# Designing a minibinder for a Hyphomicrobiales response regulator

Target, a response regulator from Hyphomicrobiales (possibly one domain of it): MGSGITTVVDGDETVRALIIEDETLIAFLLEETLESMGYTELKVAATQAEAVRLAREFPPALVTTDVRLLAGCGIDAALAICAERPVPVVFVTGNATRVRRRILEPVIVEKPFSPEALAPAIERARASPGLRPAIASV

Starting binder: QLSEELREKAKELRREFMDYVIRKGEVSPSFIDAYREAKRLLKENDPENEERLEALLAILEAALRSQ

Predicted structure:
């Protein structure tokens, strides 16, 4: 087995996370939790459009997203991001039913989240980057 | 560099504040702002900011005890 995989160190895209959340307190909690896990380059997007723009400008190694945003939808943002470049996605939301209708085998953490729930969810998402629609769009 | 004692105090207070915010579900925006500024100074790790960081941590500690 060729060992071509090297853990990338601090300061490049592997420590980069994008948080798609428009509730300031939840975004704050996610920022602090992810930083404690080694994501030292964090961006927060409060809208679908901002999320897509930031992901292009600063390609993340992880995306966390709520479903409902004041301007747009986190599921649509994550789908758009993954269509360009598959990334690990964790849905952090109080609306798991809506995610499961749209995404096949999604990684979901229910709000209110705990750090204990977020870490294993991230590991699952990293094992299967990208998103697959659960049902063909109509 | 910031003193090791101050850095350790900041790390402990950070955990306590996060636990409090998670448990409470709400907190004054001014305490969030103080926390973020303290974290920025800790990351910069500049000895010129030691007194300012101590003052911010005292504010956060008082907030935890009063709430």
């Amino acid at each position: 087995m060729g060992s071509g995989i090297t853990t990338v160190v601090d300061g490049d895209e592997t420590v980069r996370a994008l948080i798609i959340e428009d509730e300031t307190l939840i975004a704050f909690l996610l920022e602090e939790t992810l930083e404690s896990m080694g994501y030292t380059e964090l961006k927060v997007a409060a809208t679908q459009a901002e999320a897509v723009r930031l992901a292009r400008e600063f390609p993340p190694a992880l995306v966390t997203t709520d479903v409902r945003l004041l301007a747009g939808c986190g599921i649509d943002a994550a789908l758009a991001i993954c269509a360009e470049r598959p990334v690990p996605v964790v849905f952090v939301t109080g609306n798991a039913t809506r995610v499961r209708r749209r995404i096949l085998e999604p990684v979901i953490v229910e709000k209110p989240f705990s750090p204990e729930a977020l870490a294993p969810a991230i590991e699952r998402a990293r094992a299967s980057p990208g998103l697959r629609p659960a049902i063909a769009s109509v | 560099q910031l003193s090791e004692e101050l850095r350790e105090k900041a790390k402990e207070l950070r955990r306590e504040f996060m636990d409090y915010v998670i448990r409470k579900g709400e907190v004054s925006p001014s305490f969030i702002d103080a926390y973020r500024e303290a974290k920025r100074l800790l990351k910069e790790n500049d000895p010129e900011n030691e007194e300012r960081l101590e003052a911010l941590l005292a504010i956060l500690e008082a907030a935890l005890r009063s709430q």

All structures and outcomes here are computer predictions, with nothing measured experimentally.

## Round 1

Problem: What follows from changing Arg14 to Ile and Phe17 to Leu in the binder's first helix?

Solution: The variant underperforms in silico. Arg14 originally forms a salt bridge with target Glu32, and Phe17 rests against target Phe28. With a charge and an aromatic ring both gone, the model cannot place the binder reliably. Either substitution could be responsible.

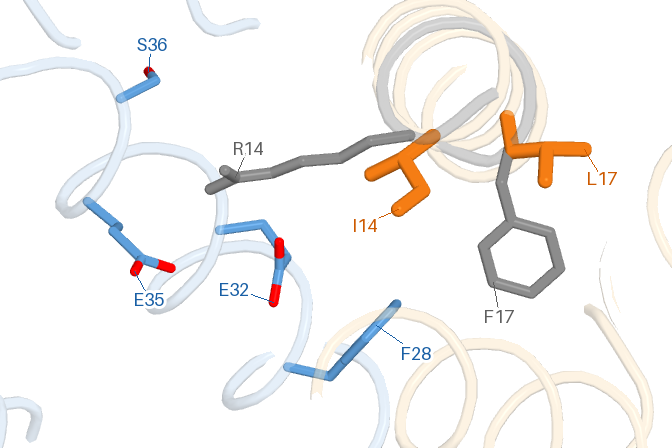
Arg14 to Ile and Phe17 to Leu near target Phe28 and Glu32, with old side chains gray, new ones orange and target residues blue. Only one of the repeated predictions is pictured each time, with dashes for its possible hydrogen bonds; the text follows the consensus of the predictions, so the two can differ.

## Round 2

Problem: How does the binder fare with Ile22 to Tyr in helix 1 and Ala62 to Glu in helix 3?

Solution: The modelled interaction gets stronger, and this becomes the parent sequence. Tyr22 keeps isoleucine's contacts with target Leu29 and Pro115, reaches Phe113 and hydrogen-bonds to Thr33, although binder Val21 loses target Leu25. Position 62 has no lasting target contact either way, so the hydroxyl-tipped ring is the likelier contributor, though it is not tested alone.

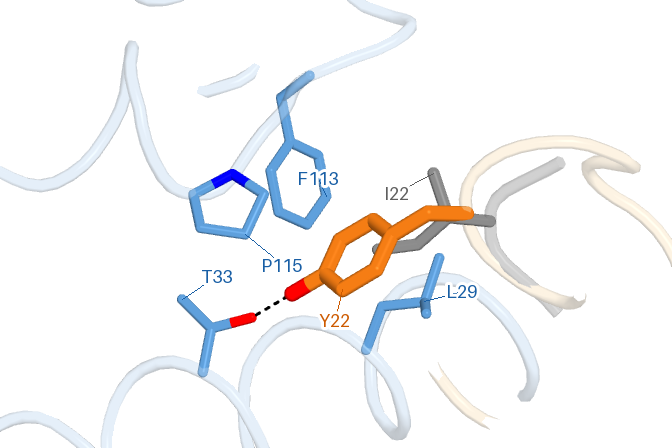
Ile22 to Tyr, with target Leu29, Thr33, Phe113 and Pro115.

## Round 3

Problem: What happens with Phe17 to Tyr, Tyr22 to Arg and, in helix 2, Lys39 to Arg?

Solution: The variant falls far behind in the prediction, and its placement is uncertain. The substitutions disturb Phe17's packing on target Phe28, the Tyr22 site, and Lys39's salt bridges to target Glu32 and Glu35. Their effects cannot be separated here.

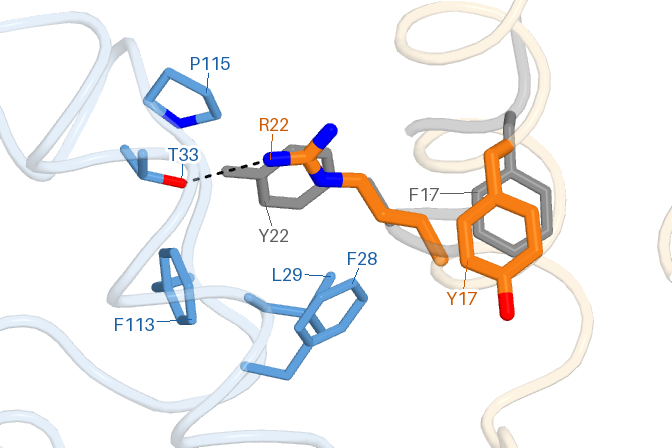
Tyr22 to Arg and Phe17 to Tyr, with target Phe28, Leu29, Thr33, Phe113 and Pro115.

## Round 4

Problem: What is the effect of Arg36 to Ala in helix 2?

Solution: This substitution is computed to be unfavorable. Arg36 lies against target Phe28 and pairs its charge with target Glu31. Alanine offers neither reach nor charge, which probably explains why no dependable binding arrangement emerges.

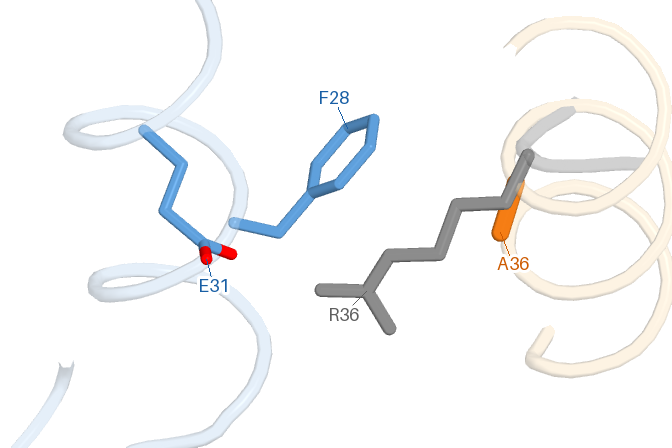
Arg36 to Ala, with target Phe28 and Glu31.

## Round 5

Problem: How does Val21 to Asp in helix 1 affect the design?

Solution: By the model, the variant is less likely to bind. Val21 nestles against target Leu29, whereas the aspartate version has no well-defined position. Burying a carboxylate beside leucine is plausibly costly, since it must shed water without gaining a partner.

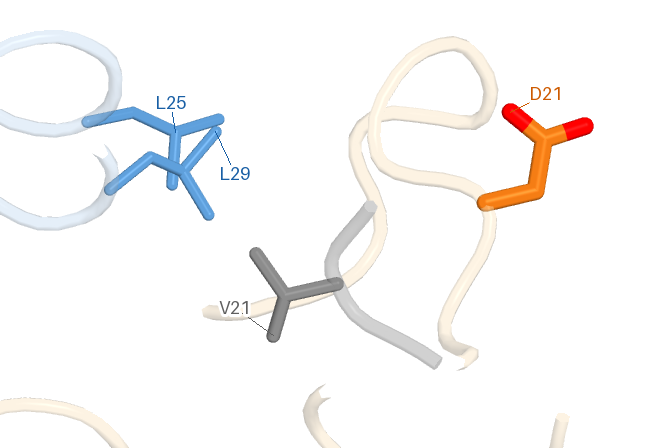
Val21 to Asp laid onto the earlier design's pose, with target Leu25 and Leu29.

## Round 6

Problem: What does Met18 to Val in helix 1 do?

Solution: It outperforms the parent sequence in silico and is carried forward. Met18 touches target Phe28 and Glu32, while valine keeps only Glu32. Binder Val21 gains target Leu25 and Phe28, and binder Arg36 comes off Phe28. The shorter side chain may let the helix settle better against the target.

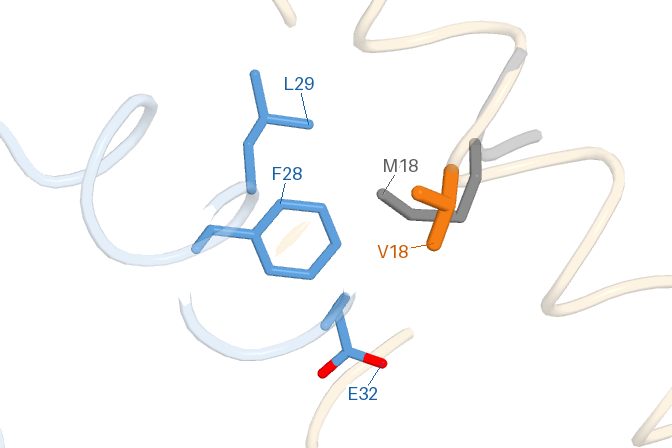
Met18 to Val, with target Phe28, Leu29 and Glu32.

## Round 7

Problem: What comes of combining Tyr22 to Val with Tyr35 to Arg in helix 2?

Solution: The modelled interaction gets much weaker. In the parent sequence, Tyr22 spans target Leu29, Phe113, Ser114 and Pro115 and hydrogen-bonds to Thr33. Tyr35 covers target Phe28 and Glu32, hydrogen-bonding to the latter. Without both rings the model finds no convincing fit, and either loss may matter.

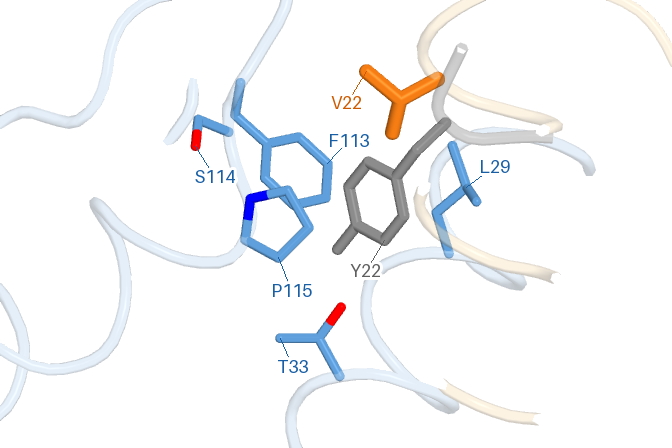
Tyr22 to Val, with target Leu29, Thr33, Phe113, Ser114 and Pro115.

## Round 8

Problem: How does Tyr22 to Arg perform alongside Val27 to Asn in the loop after helix 1?

Solution: The pair is computed to be strongly unfavorable. Arg22 retains target Pro115 and the Thr33 hydrogen bond but gives up Leu29, Phe113 and Ser114. Residue 27 only grazes target Leu25 before and after. Lost packing is a plausible cause, though the loop substitution may contribute.

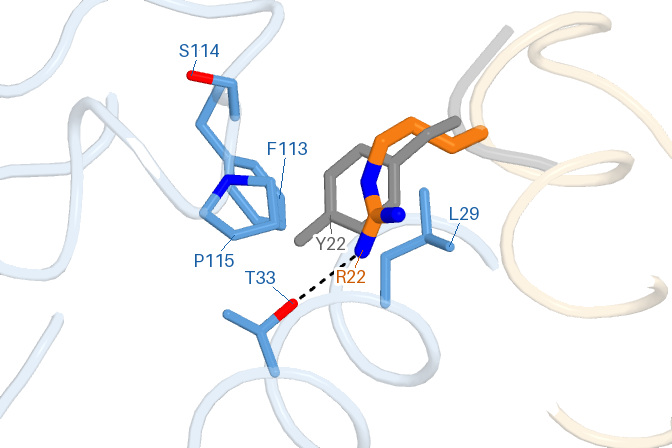
Tyr22 to Arg, with target Leu29, Thr33, Phe113, Ser114 and Pro115.

## Round 9

Problem: What results from Phe17 to Gln together with Val18 to Ile?

Solution: The design is much less likely to bind, by the model, and its docking is unresolved. Glutamine puts a polar amide where a ring meets target Phe28, and isoleucine adds bulk beside target Glu32. Lost aromatic packing, crowding or both could be involved.

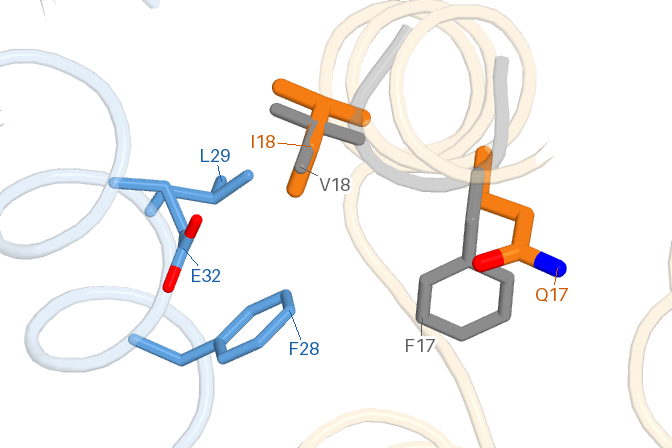
Val18 to Ile and Phe17 to Gln, with target Phe28, Leu29 and Glu32.

## Round 10

Problem: What does Gln1 to Pro at the binder's N-terminus do?

Solution: The prediction is essentially unchanged, and the parent sequence stays. Neither residue makes persistent contact with the target, so this end probably has little influence on the interface.

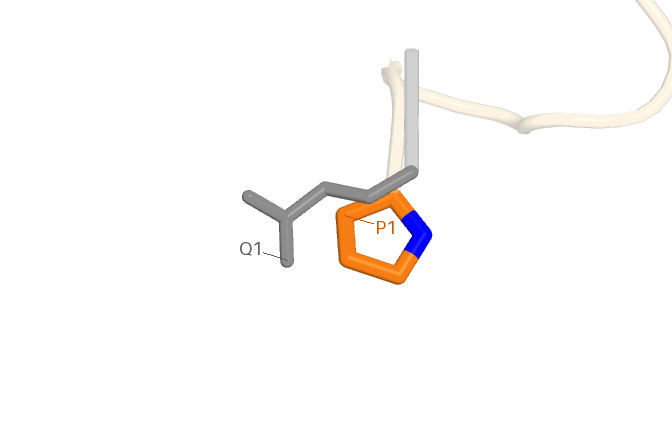
Gln1 to Pro, with no target residue near enough to draw.

## Round 11

Problem: What happens with Glu26 to Lys in the loop, plus Tyr35 to Met and Lys39 to Ala?

Solution: The variant underperforms badly in silico and cannot be positioned with confidence. Glu26 merely brushes target Leu25. The other substitutions remove a hydrogen bond to target Glu32 and salt bridges to Glu32 and Glu35, making them the likelier causes.

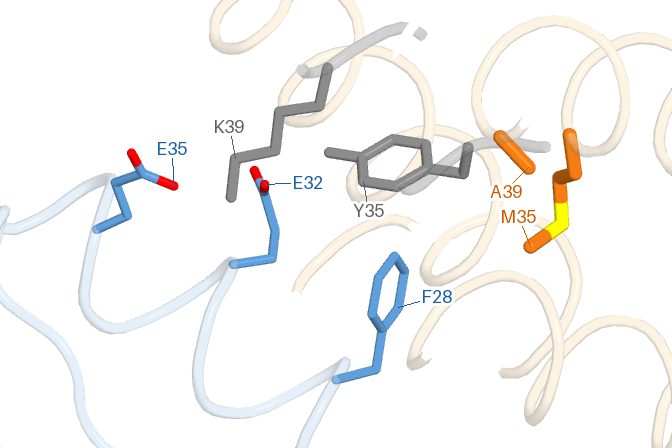
Tyr35 to Met and Lys39 to Ala, with target Phe28, Glu32 and Glu35.

## Round 12

Problem: How do Val18 to Trp, Tyr22 to Leu and, in helix 2, Ile32 to Val fare together?

Solution: They come out far behind in the prediction, without a trustworthy complex. Tryptophan may crowd target Glu32, leucine cannot hydrogen-bond to target Thr33, and valine shortens a side chain resting on target Phe28. No single cause is isolated.

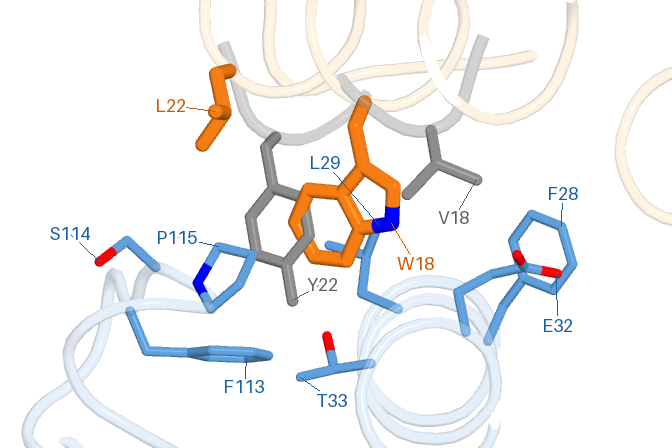
Tyr22 to Leu and Val18 to Trp, with target residues including Phe28, Glu32, Thr33 and Pro115.

## Round 13

Problem: What is the effect of Phe17 to Tyr alone?

Solution: The modelled interaction becomes much weaker. Both rings lie against target Phe28, so the contacts do not explain the drop. The added hydroxyl may be poorly accommodated, and this substitution could account for much of the result in round 3.

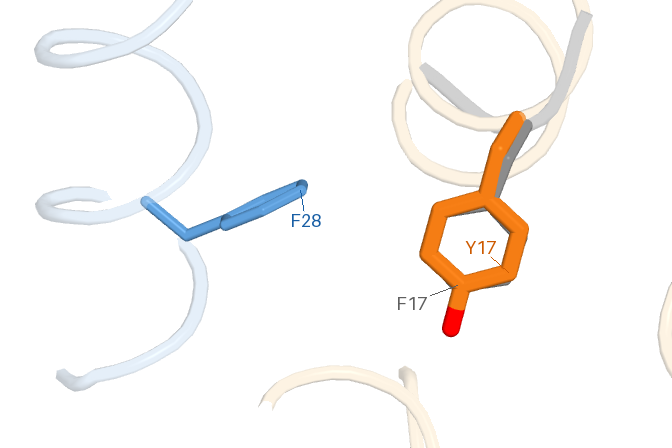
Phe17 to Tyr, with target Phe28.

## Round 14

Problem: How does Lys39 to Ala perform by itself?

Solution: It is computed to be highly unfavorable. Lysine bridges target Glu32 and Glu35, and with alanine the model no longer settles on a binding mode. A positive charge between these neighboring carboxylates appears to anchor helix 2.

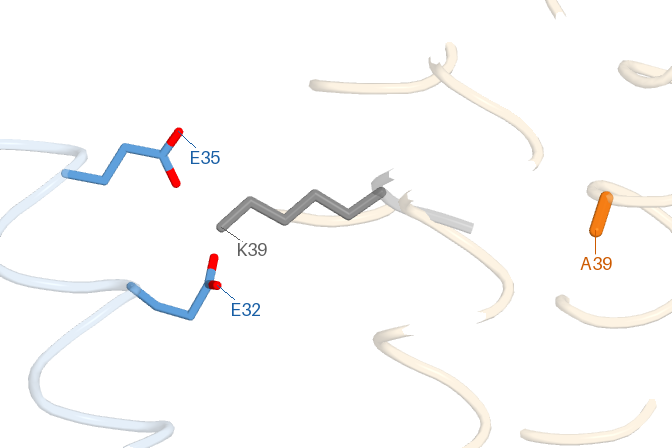
Lys39 to Ala laid onto the earlier design's pose, with target Glu32 and Glu35.

## Round 15

Problem: What follows from Tyr35 to Ile?

Solution: The variant comes out behind in the prediction. Isoleucine still meets target Phe28 but loses both packing and the hydrogen bond with Glu32. Binder Phe17 and Val21 also leave Phe28, and a new salt bridge from binder Arg14 to target Glu35 apparently fails to compensate. Hydrophobicity alone seems insufficient here.

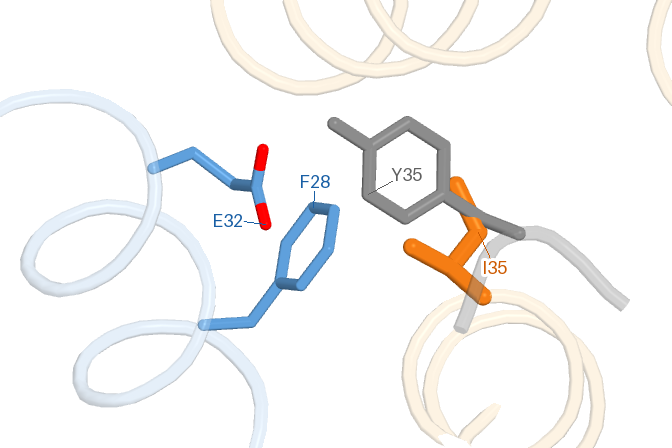
Tyr35 to Ile, with target Phe28 and Glu32.

## Round 16

Problem: What does Tyr22 to Arg do on its own?

Solution: It underperforms the parent sequence in silico. Arginine preserves target Leu29, Pro115 and the Thr33 hydrogen bond but misses Phe113 and Ser114, suggesting that the ring's broad surface matters. The larger drop in round 8 hints that Val27 to Asn carries its own cost.

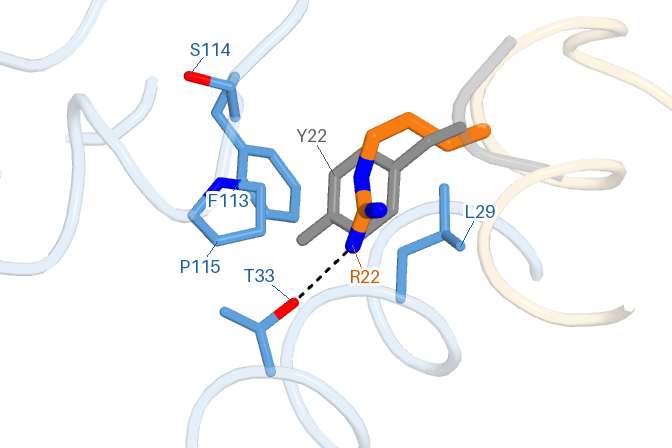
Tyr22 to Arg, with target Leu29, Thr33, Phe113, Ser114 and Pro115.

## Round 17

Problem: What comes of Arg14 to Met, Val21 to Ala and, in helix 2, Pro29 to Val?

Solution: The combination comes out ahead in the prediction and is kept. Met14 gives up the salt bridge to target Glu32, and Ala21 only skims target Leu25, Phe28 and Leu29, where valine packs against them. However, Val29 reaches target Thr24, unlike proline, and binder Val27 and Ile32 now pack against target Leu25. A smaller residue 21 may permit this closer approach, but credit cannot be assigned individually.

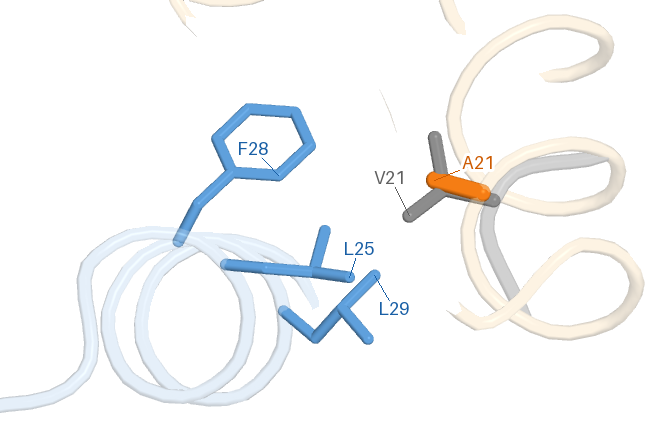
Val21 to Ala, with target Leu25, Phe28 and Leu29.

## What the predictions favor

The best design comes from round 17 and far outperforms the starting binder in silico, with a confidently modelled interface. It carries Arg14 to Met, Met18 to Val, Val21 to Ala, Ile22 to Tyr, Pro29 to Val and Ala62 to Glu.

Final binder: QLSEELREKAKELMREFVDYAYRKGEVSVSFIDAYREAKRLLKENDPENEERLEALLAILEEALRSQ

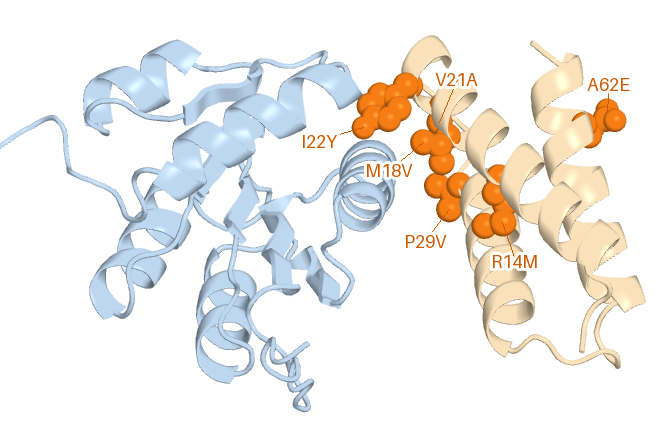
The final complex, with the target pale blue, the binder pale orange and side chains that differ from the start as orange spheres.

The predictions favor surrounding target Phe28 with nonpolar surface from binder Phe17, Val18, Ile32 and Tyr35. Position 17 prefers phenylalanine even to tyrosine, and position 18 prefers compact valine to methionine. Binder Val27, Val29 and Ile32 extend this packing to target Thr24 and Leu25. Position 21 suits a small nonpolar residue.

Tyrosine is favored where packing and hydrogen bonding meet. Binder Tyr22 covers target Leu29 and the Phe113 to Pro115 stretch while bonding to Thr33, and binder Tyr35 links target Phe28 with Glu32.

The target's acidic patch favors long, positive side chains: binder Arg36 for Glu31, and binder Lys39 for Glu32 and Glu35. The salt bridge from binder Arg14 appears dispensable, at least alongside the other round 17 substitutions.

The predictions argue against trimming binder position 36 or 39 to alanine, placing an acid at 21, adding a hydroxyl at 17, or giving up either interface tyrosine.